Shaping an antibody against a thioredoxin family protein

A tryptophan, sitting just ahead of a pair of cysteines, was the landmark of this site. It belonged to our target, a thioredoxin family protein from Alcaligenaceae, and the binder facing it was an antibody Fv.

The target: MLIQNPSHHASTIANKLHDPDVWLVACYCAQWCGTCKEYFDAFKELSHRFPKHLFVWVDIEDDPELLDDIDIENFPTLLIQIEGKNHFFGTMLPYISHLERILQSIRPTDPARPDGPAAFTRLIQQA

The starting antibody: VH: EVKLQESGPSLVKPSQTLSLTCSVTGDSIENFMGSWIRQFPGNRLEYMGFVDSLGYASYNPSLKSRISITRDTSKNQYYLDLNSVTTEDTAVYYCANAMGKYWGQGTTVTVSS VL: DIELTQSPATLSVTPGNSVSISCRASQSLEFFSRRATIFWYQQKSHESPRLLIKYESILASGIPSRFSGSGSGTDFTLSINSVETEDLAVYFCQQRHKSHVTFGGGTKLEIK

Predicted complex (target, then binder):
């Protein structure tokens, strides 16, 4: 499932992420970036291959609050949260196979990463 | 630490092409979105354009017919070419990341015969 | 293009006092977002610009909390609470509406 304009879908996002088996897969991008336009189509197609997870497209100029207090300097920047904890946060090369490989390799029991934004459900409530 | 440094000629004759290089250290430019900004005498800033990580460029409409911004990931550099310069193109030229957090030191270019 | 008009052009202040710098846009900068795409930069003599404020009111990383931004519609303000001598600089607003990036003309802050 792919959500664009996440601030307009806050209740849907919260309800989906209540299920601990649903991972958040968020991509931070900007509509003025040609790489982002190309990556969006691949990100959408990938979401169909992981139908139980919630894919969210975050435009940094429409929803800057969803960045928390973090400066995102390069696109695409990906966030993967499981039960509100960060399992991946960082800029990727703009090739969807890299995101797919990470999604296939993450184990929910892996230790959370120390860096990155707060739980997405908390950020979306404040938006 | 990401650092940007401009290089190129300080003097260019009218009608020629101004060519500048931005060298990036501390990170690979494979994901980098590079931009050029210039500052005229009297402090006015003008955004010139950027190039993104797949090489797509976007330009200030006022410069669109004369400007090219490109990159070379093997050299970790991106470039500005400005064609058909006049004395009104005399400015300090900065490279920066597109989001504006990292800026080079700037390089002064004078267009004069 | 969206023009940004800054006022005043020059501002003189005694350290410890507070100041405000105005930036007026020729069109509204608000769409679906709660915040306008207005940014503030500081430029000290012989230095490159330094990002202070993102998206109207969000403090950039490493910027002192005495800097703040506010505004709505077409009228935006950079505030500096308890100005310090190191704040001597020219201040610029910038907008990034629809990929059309423009800057204001700058406001020079002088310290008495």
């Amino acid at each position: 499932m792919l959500i664009q304009n996440p601030s307009h879908h806050a209740s849907t996002i919260a309800n989906k992420l209540h299920d601990p088996d649903v991972w958040l897969v968020a991509c931070y991008c900007a509509q003025w970036c040609g790489t982002c336009k190309e990556y969006f189509d691949a990100f959408k197609e990938l979401s169909h291959r992981f139908p139980k997870h919630l894919f969210v497209w975050v435009d940094i100029e429409d929803d800057p609050e969803l960045l928390d207090d973090i400066d995102i300097e390069n696109f695409p920047t990906l966030l993967i949260q499981i039960e509100g904890k960060n399992h991946f946060f960082g800029t990727m090369l703009p090739y969807i196979s890299h995101l797919e490989r990470i999604l296939q390799s993450i184990r929910p029991t892996d230790p959370a990463r120390p860096d990155g934004p707060a739980a997405f459900t908390r950020l979306i409530q404040q938006a | 630490e990401v650092k940007l440094q401009e290089s190129g000629p300080s003097l260019v004759k009218p009608s020629q092409t101004l060519s500048l290089t931005c060298s990036v250290t501390g990170d690979s430019i494979e994901n980098f979105m590079g931009s050029w900004i210039r500052q005229f005498p009297g402090n006015r800033l003008e955004y010139m354009g950027f190039v993104d990580s797949l090489g797509y460029a976007s330009y200030n409409p006022s410069l669109k017919s004369r400007i090219s911004i490109t990159r070379d990931t093997s050299k970790n550099q991106y470039y500005l070419d400005l064609n058909s310069v006049t004395t009104e193109d005399t400015a300090v030229y900065y490279c920066a990341n597109a989001m504006g957090k990292y800026w080079g030191q700037g390089t002064t270019v004078t267009v004069s015969s | 293009d969206i023009e940004l008009t800054q006022s005043p052009a020059t501002l003189s202040v005694t350290p410890g006092n507070s100041v405000s710098i105005s930036c007026r846009a020729s069109q509204s900068l608000e769409f679906f977002s709660r915040r306008a795409t207005i940014f503030w930069y500081q430029q000290k003599s012989h230095e490159s610009p330094r990002l202070l404020i993102k998206y109207e009111s969000i403090l950039a990383s490493g910027i002192p909390s005495r800097f703040s931004g506010s505004g709505s519609g077409t009228d935006f303000t950079l505030s500096i609470n308890s100005v310090e001598t190191e704040d001597l600089a020219v201040y610029f607003c910038q907008q990034r509406h629809k990929s059309h990036v423009t800057f204001g003309g700058g406001t020079k802050l002088e310290i008495k």

Every structure and binding outcome here came from prediction, and nothing was measured. Antibody residues carry HC for the heavy chain or LC for the light, target residues carry no prefix, and numbering runs sequentially along each chain.

At the start, HC M33, HC F50, HC A98 and HC M99 surrounded that tryptophan, W32. The second heavy loop met G34, T35 and E38, while the light chain faced an acidic stretch from E61 to D71. Each mutant was built on, and compared with, the best design so far, which we'll call the incumbent.

Mutant 1. The swap was Y to D at HC position 102. Judged against the incumbent, the predicted hold was neither firmer nor looser. The tyrosine, in the third heavy loop, had only grazed E73, and the aspartate found no lasting partner. Elsewhere, HC N97 lost its hydrogen bond to E73 while the HC M33 backbone gained one to N74. The tyrosine stayed.

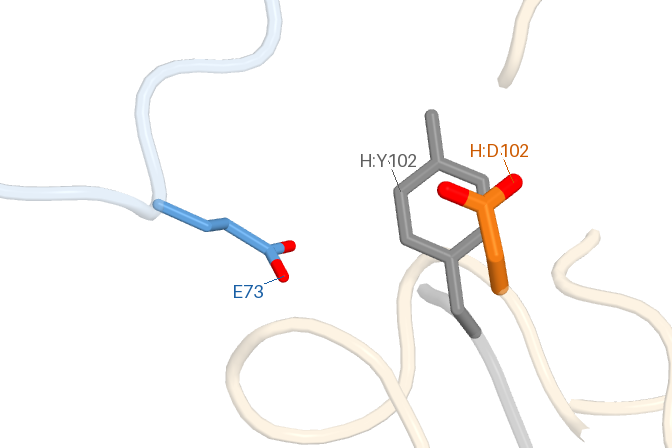
Y to D at HC position 102 beside E73, with the old side chain gray, the new one orange and the target blue. Here and below, any dashes link polar atoms that lie close in one sampled model; some don't hold up in repeat predictions, and the text doesn't count them.

Mutant 2. This combined F to M at HC position 50, D to V at HC position 52 and R to K at LC position 96. What these swaps did to predicted binding was weaken it severely. HC F50 had rested on W32, HC D52 had hydrogen-bonded to G34 and T35, and LC R96 had brushed E61. No reliable complex emerged. Valine's side chain cannot make hydrogen bonds, which made it a suspect, but the blame could not be divided.

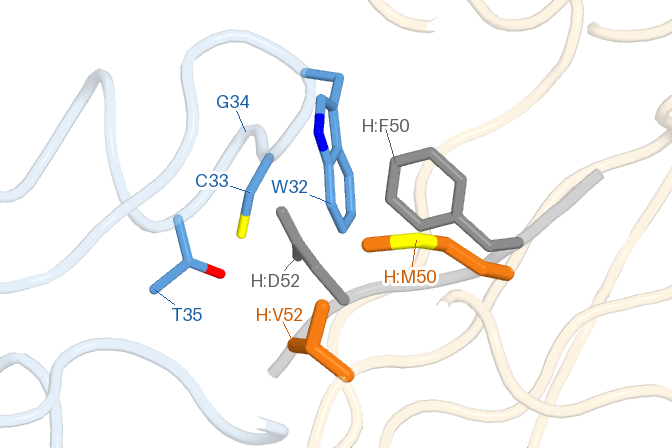
D to V at HC position 52 and F to M at HC position 50, with W32, G34 and T35.

Mutant 3. The swaps were F to I at HC position 32, L to Y at HC position 54, N to P at HC position 97 and S to R at LC position 99. With these in, the antibody ended up a far weaker predicted binder. HC L54 had lain against T35 and P94, and HC N97 had hydrogen-bonded to E73, while the other two hardly reached the target. The mutant could not be placed with confidence. Proline may have distorted the third heavy loop, though no swap was tested alone.

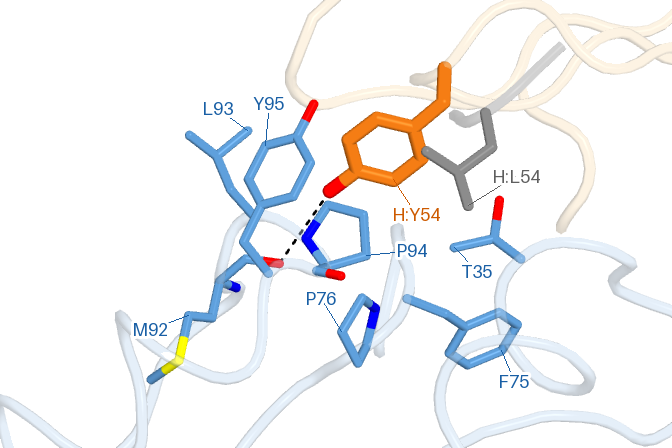
L to Y at HC position 54, with T35, F75, P94 and Y95.

Mutant 4. Next came M to L at HC position 33. The computed verdict on binding: improved. In the first heavy loop, methionine had touched W32 and F75; leucine kept both and added N74. Its branched, less flexible side chain probably fitted more snugly between the aromatic rings. This became the incumbent.

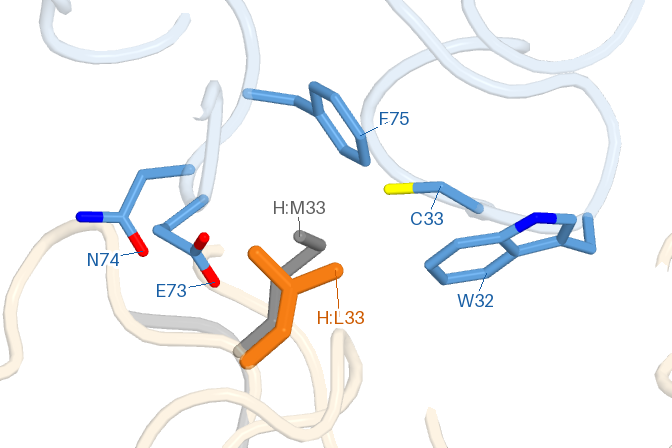
M to L at HC position 33, with W32, N74 and F75.

Mutant 5. The swap was Y to R at HC position 56. Against the incumbent, its modelled grip was far looser. The tyrosine, in the second heavy loop, had covered G34 and T35 and hydrogen-bonded to E38. Arginine might seem a natural partner for that glutamate, but no dependable pose formed, so a complementary charge was apparently not enough.

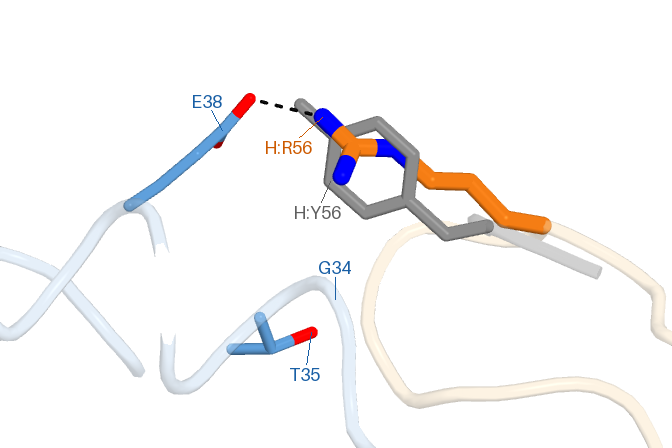
Y to R at HC position 56, with G34, T35 and E38.

Mutant 6. Here it was F to G at LC position 31. The effect on predicted binding was to leave it as it was. Neither residue, in the first light loop, kept in contact with the target, so the ring seemed dispensable. The incumbent stood.

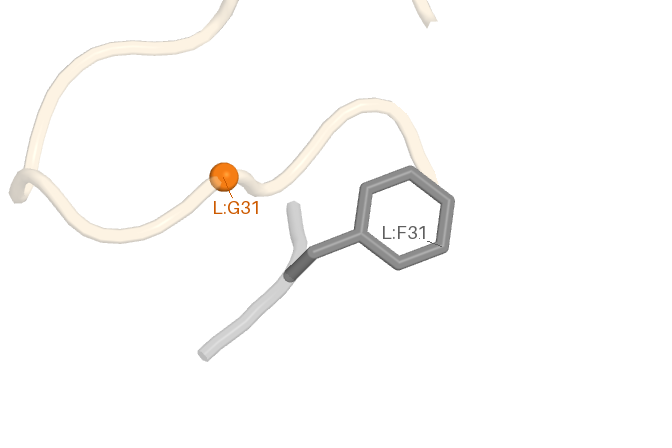
F to G at LC position 31, with the old binder laid onto the new pose and no target residue near enough to draw.

Mutant 7. With N to Y swapped in at HC position 31, the antibody was predicted to bind much like the incumbent. Tyrosine met the same N74, T91 and L93 as asparagine had, so the larger side chain reached nothing new. HC M99 picked up F75, but the swap was not kept.

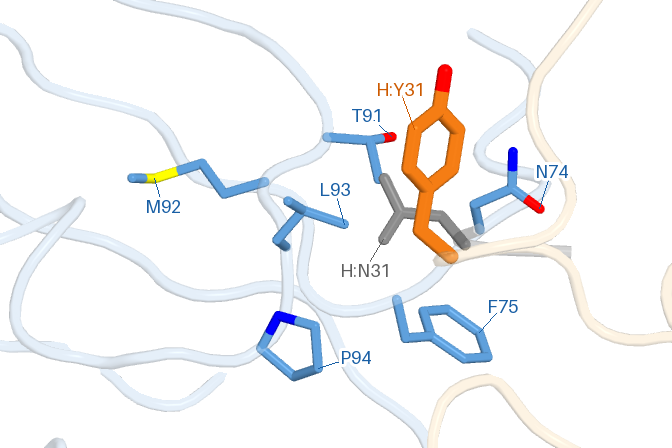
N to Y at HC position 31, with N74, T91 and L93.

Mutant 8. The swap was Y to K at HC position 102. The predicted verdict: greatly worsened. Tyrosine's faint touch on E73 gave way to a complex too uncertain to read. Recall that aspartate had been tolerated here, although simple charge pairing would favor lysine. The contacts did not explain this result.

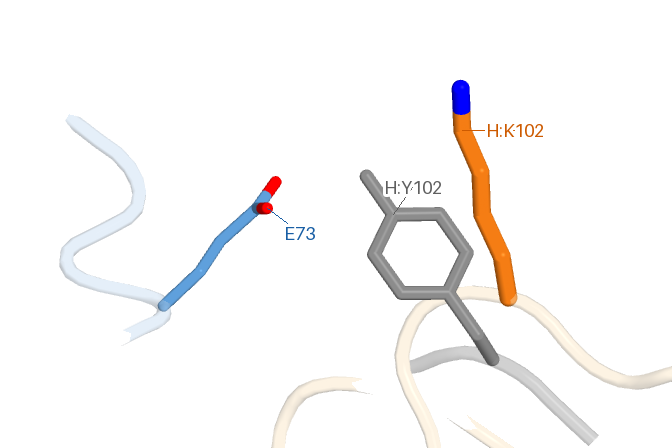
Y to K at HC position 102, with E73.

Mutant 9. This joined Y to K at HC position 56, T to S at LC position 37 and V to L at LC position 101. Judged against the incumbent, its predicted hold was far firmer. HC K56 traded the tyrosine's contacts for a salt bridge with E38. LC S37 stayed against E61 and added a hydrogen bond, and LC L101 reached W32, which valine had not. Elsewhere, backbone hydrogen bonds to N74 and E65 appeared, while the first heavy loop lost some packing. This comparison could not apportion the credit, and arginine's earlier failure cautioned against crediting charge alone. All three swaps entered the new incumbent.

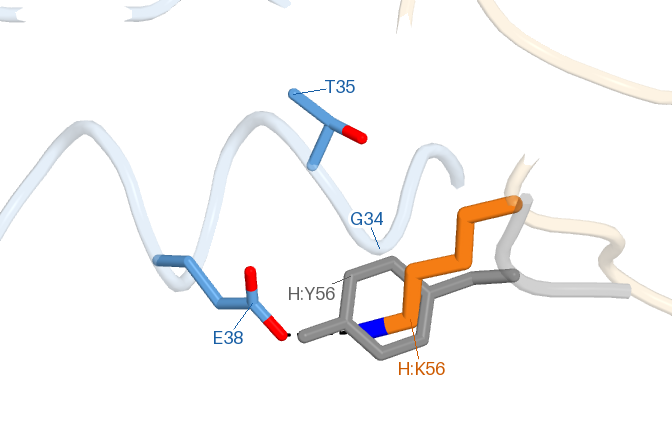
Y to K at HC position 56, with G34, T35 and E38.

Mutant 10. The swap was R to H at LC position 96. What it did to modelled binding was weaken it sharply. By now this arginine, in the third light loop, formed a salt bridge with E61. Histidine still touched E61 and made a backbone hydrogen bond to W32, but the bridge vanished, as did the bond from LC Y55 to the I60 backbone. A shorter, mostly neutral side chain probably served the glutamate poorly.

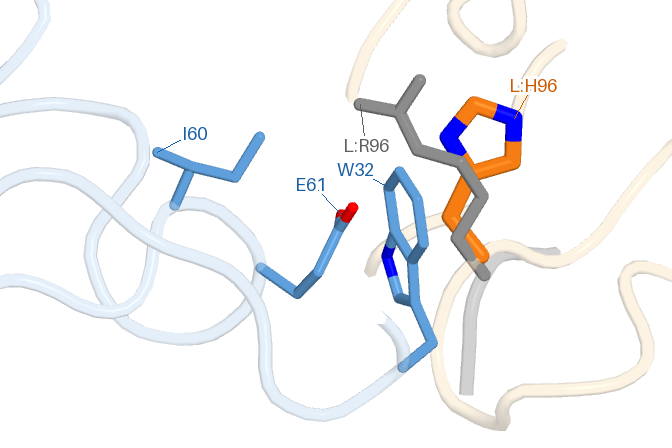
R to H at LC position 96, with W32, I60 and E61.

Mutant 11. With F to T at LC position 32, the antibody ended up level with the incumbent in predicted binding. Phenylalanine had skimmed H8, whereas threonine settled against it and hydrogen-bonded to D63. These added contacts brought no evident benefit, and the phenylalanine remained.

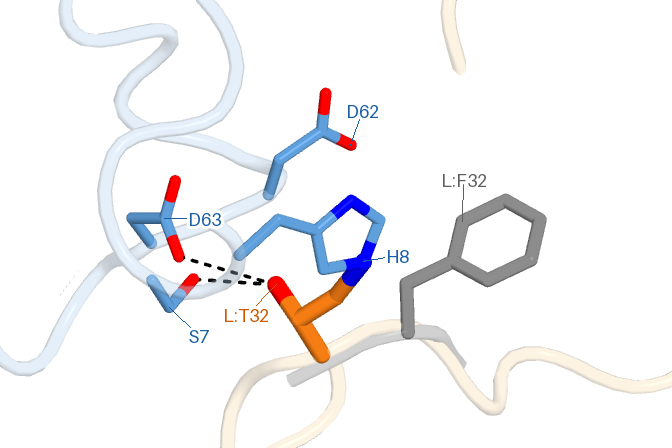
F to T at LC position 32, with S7, H8, D62 and D63.

Mutant 12. This carried S to P at HC position 53, L to F at HC position 54 and N to F at HC position 97. The computed verdict: much worsened. HC S53 had hydrogen-bonded to the F75 backbone, HC L54 had leaned on P94 and Y95, and HC N97 had bonded to E73. No trustworthy pose was found. Losing polar partners while adding bulk was a plausible cause. As in mutant 3, HC positions 54 and 97 changed together, so neither could be singled out.

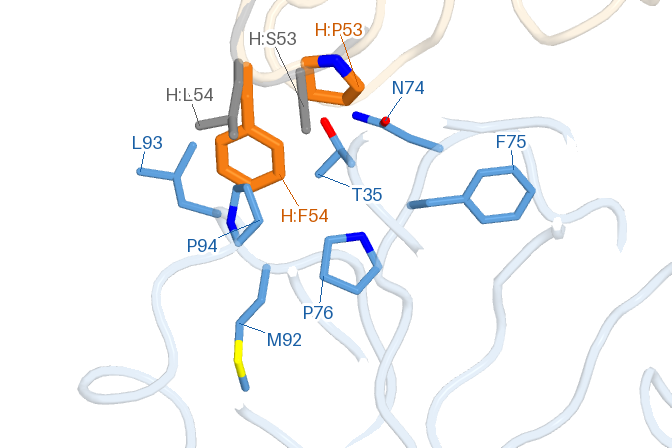
L to F at HC position 54 and S to P at HC position 53, laid onto the earlier design's pose, with T35, F75 and P94.

Mutant 13. The swap was S to T at LC position 37, restoring the starting residue. Against the incumbent, the predicted hold was far looser. Threonine still touched E61 but lost the hydrogen bond, and the contacts from the LC R35 backbone to E65 and from LC Y55 to L67 went too. Both residues carry a hydroxyl, so the extra methyl probably kept it from lining up. This isolated one swap from mutant 9 and showed that the serine mattered in this setting.

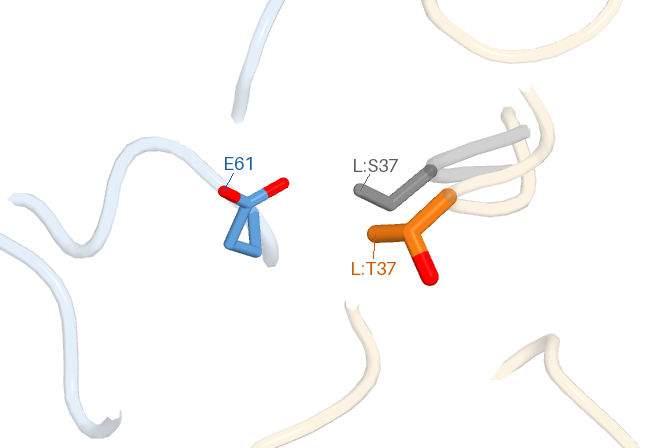
S to T at LC position 37, with E61.

Mutant 14. This combined N to Y at HC position 31, F to G at LC position 31, S to K at LC position 57 and S to F at LC position 99. What they did to predicted binding was strengthen it. HC Y31 spread across N74, T91, M92 and L93, where asparagine had by then only brushed E73 and N74. LC F99 turned a glancing contact with W32 into close packing. LC G31 scarcely reached D62, and LC position 57 stayed clear of the target. The new rings were plausible contributors, but both position 31 swaps had been neutral alone on an earlier incumbent, and no single swap could claim the gain. All four were kept.

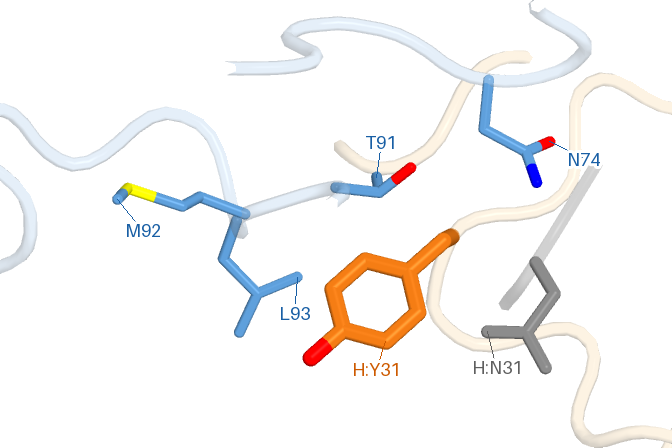
N to Y at HC position 31, with N74, T91, M92 and L93.

Mutant 14 was the best design overall, with a confidently modelled interface and far stronger predicted binding than the start. It carried Y31, L33 and K56 on the HC, and G31, S37, K57, F99 and L101 on the LC.

Its sequence: VH: EVKLQESGPSLVKPSQTLSLTCSVTGDSIEYFLGSWIRQFPGNRLEYMGFVDSLGKASYNPSLKSRISITRDTSKNQYYLDLNSVTTEDTAVYYCANAMGKYWGQGTTVTVSS VL: DIELTQSPATLSVTPGNSVSISCRASQSLEGFSRRASIFWYQQKSHESPRLLIKYEKILASGIPSRFSGSGSGTDFTLSINSVETEDLAVYFCQQRHKFHLTFGGGTKLEIK

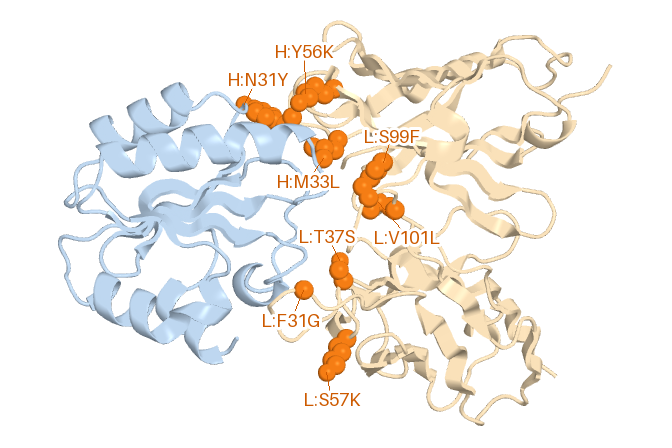
The whole final complex, with the target pale blue, the binder pale orange and side chains that differ from the start as orange spheres.

So what did this target want? The predictions favored a hydrophobic collar around W32, built from HC L33, HC F50, HC A98, HC M99 and LC F99, with HC Y31 and HC L54 covering the stretch from T91 to Y95. They also favored well-fitted partners for the acids. The clearest case was E61, which preferred a small hydroxyl at LC position 37 and arginine at LC position 96. Beyond it, HC K56 paired with E38, LC R35 with E65, HC K101 and LC K54 with D71, and HC N97 with E73.

The predictions argued against threonine at LC position 37, histidine at LC position 96, arginine at HC position 56 and lysine at HC position 102, so adding positive charge near an acid was no guarantee. More tentatively, since those swaps came in groups, they favored leaving HC positions 50, 52 to 54 and 97 alone.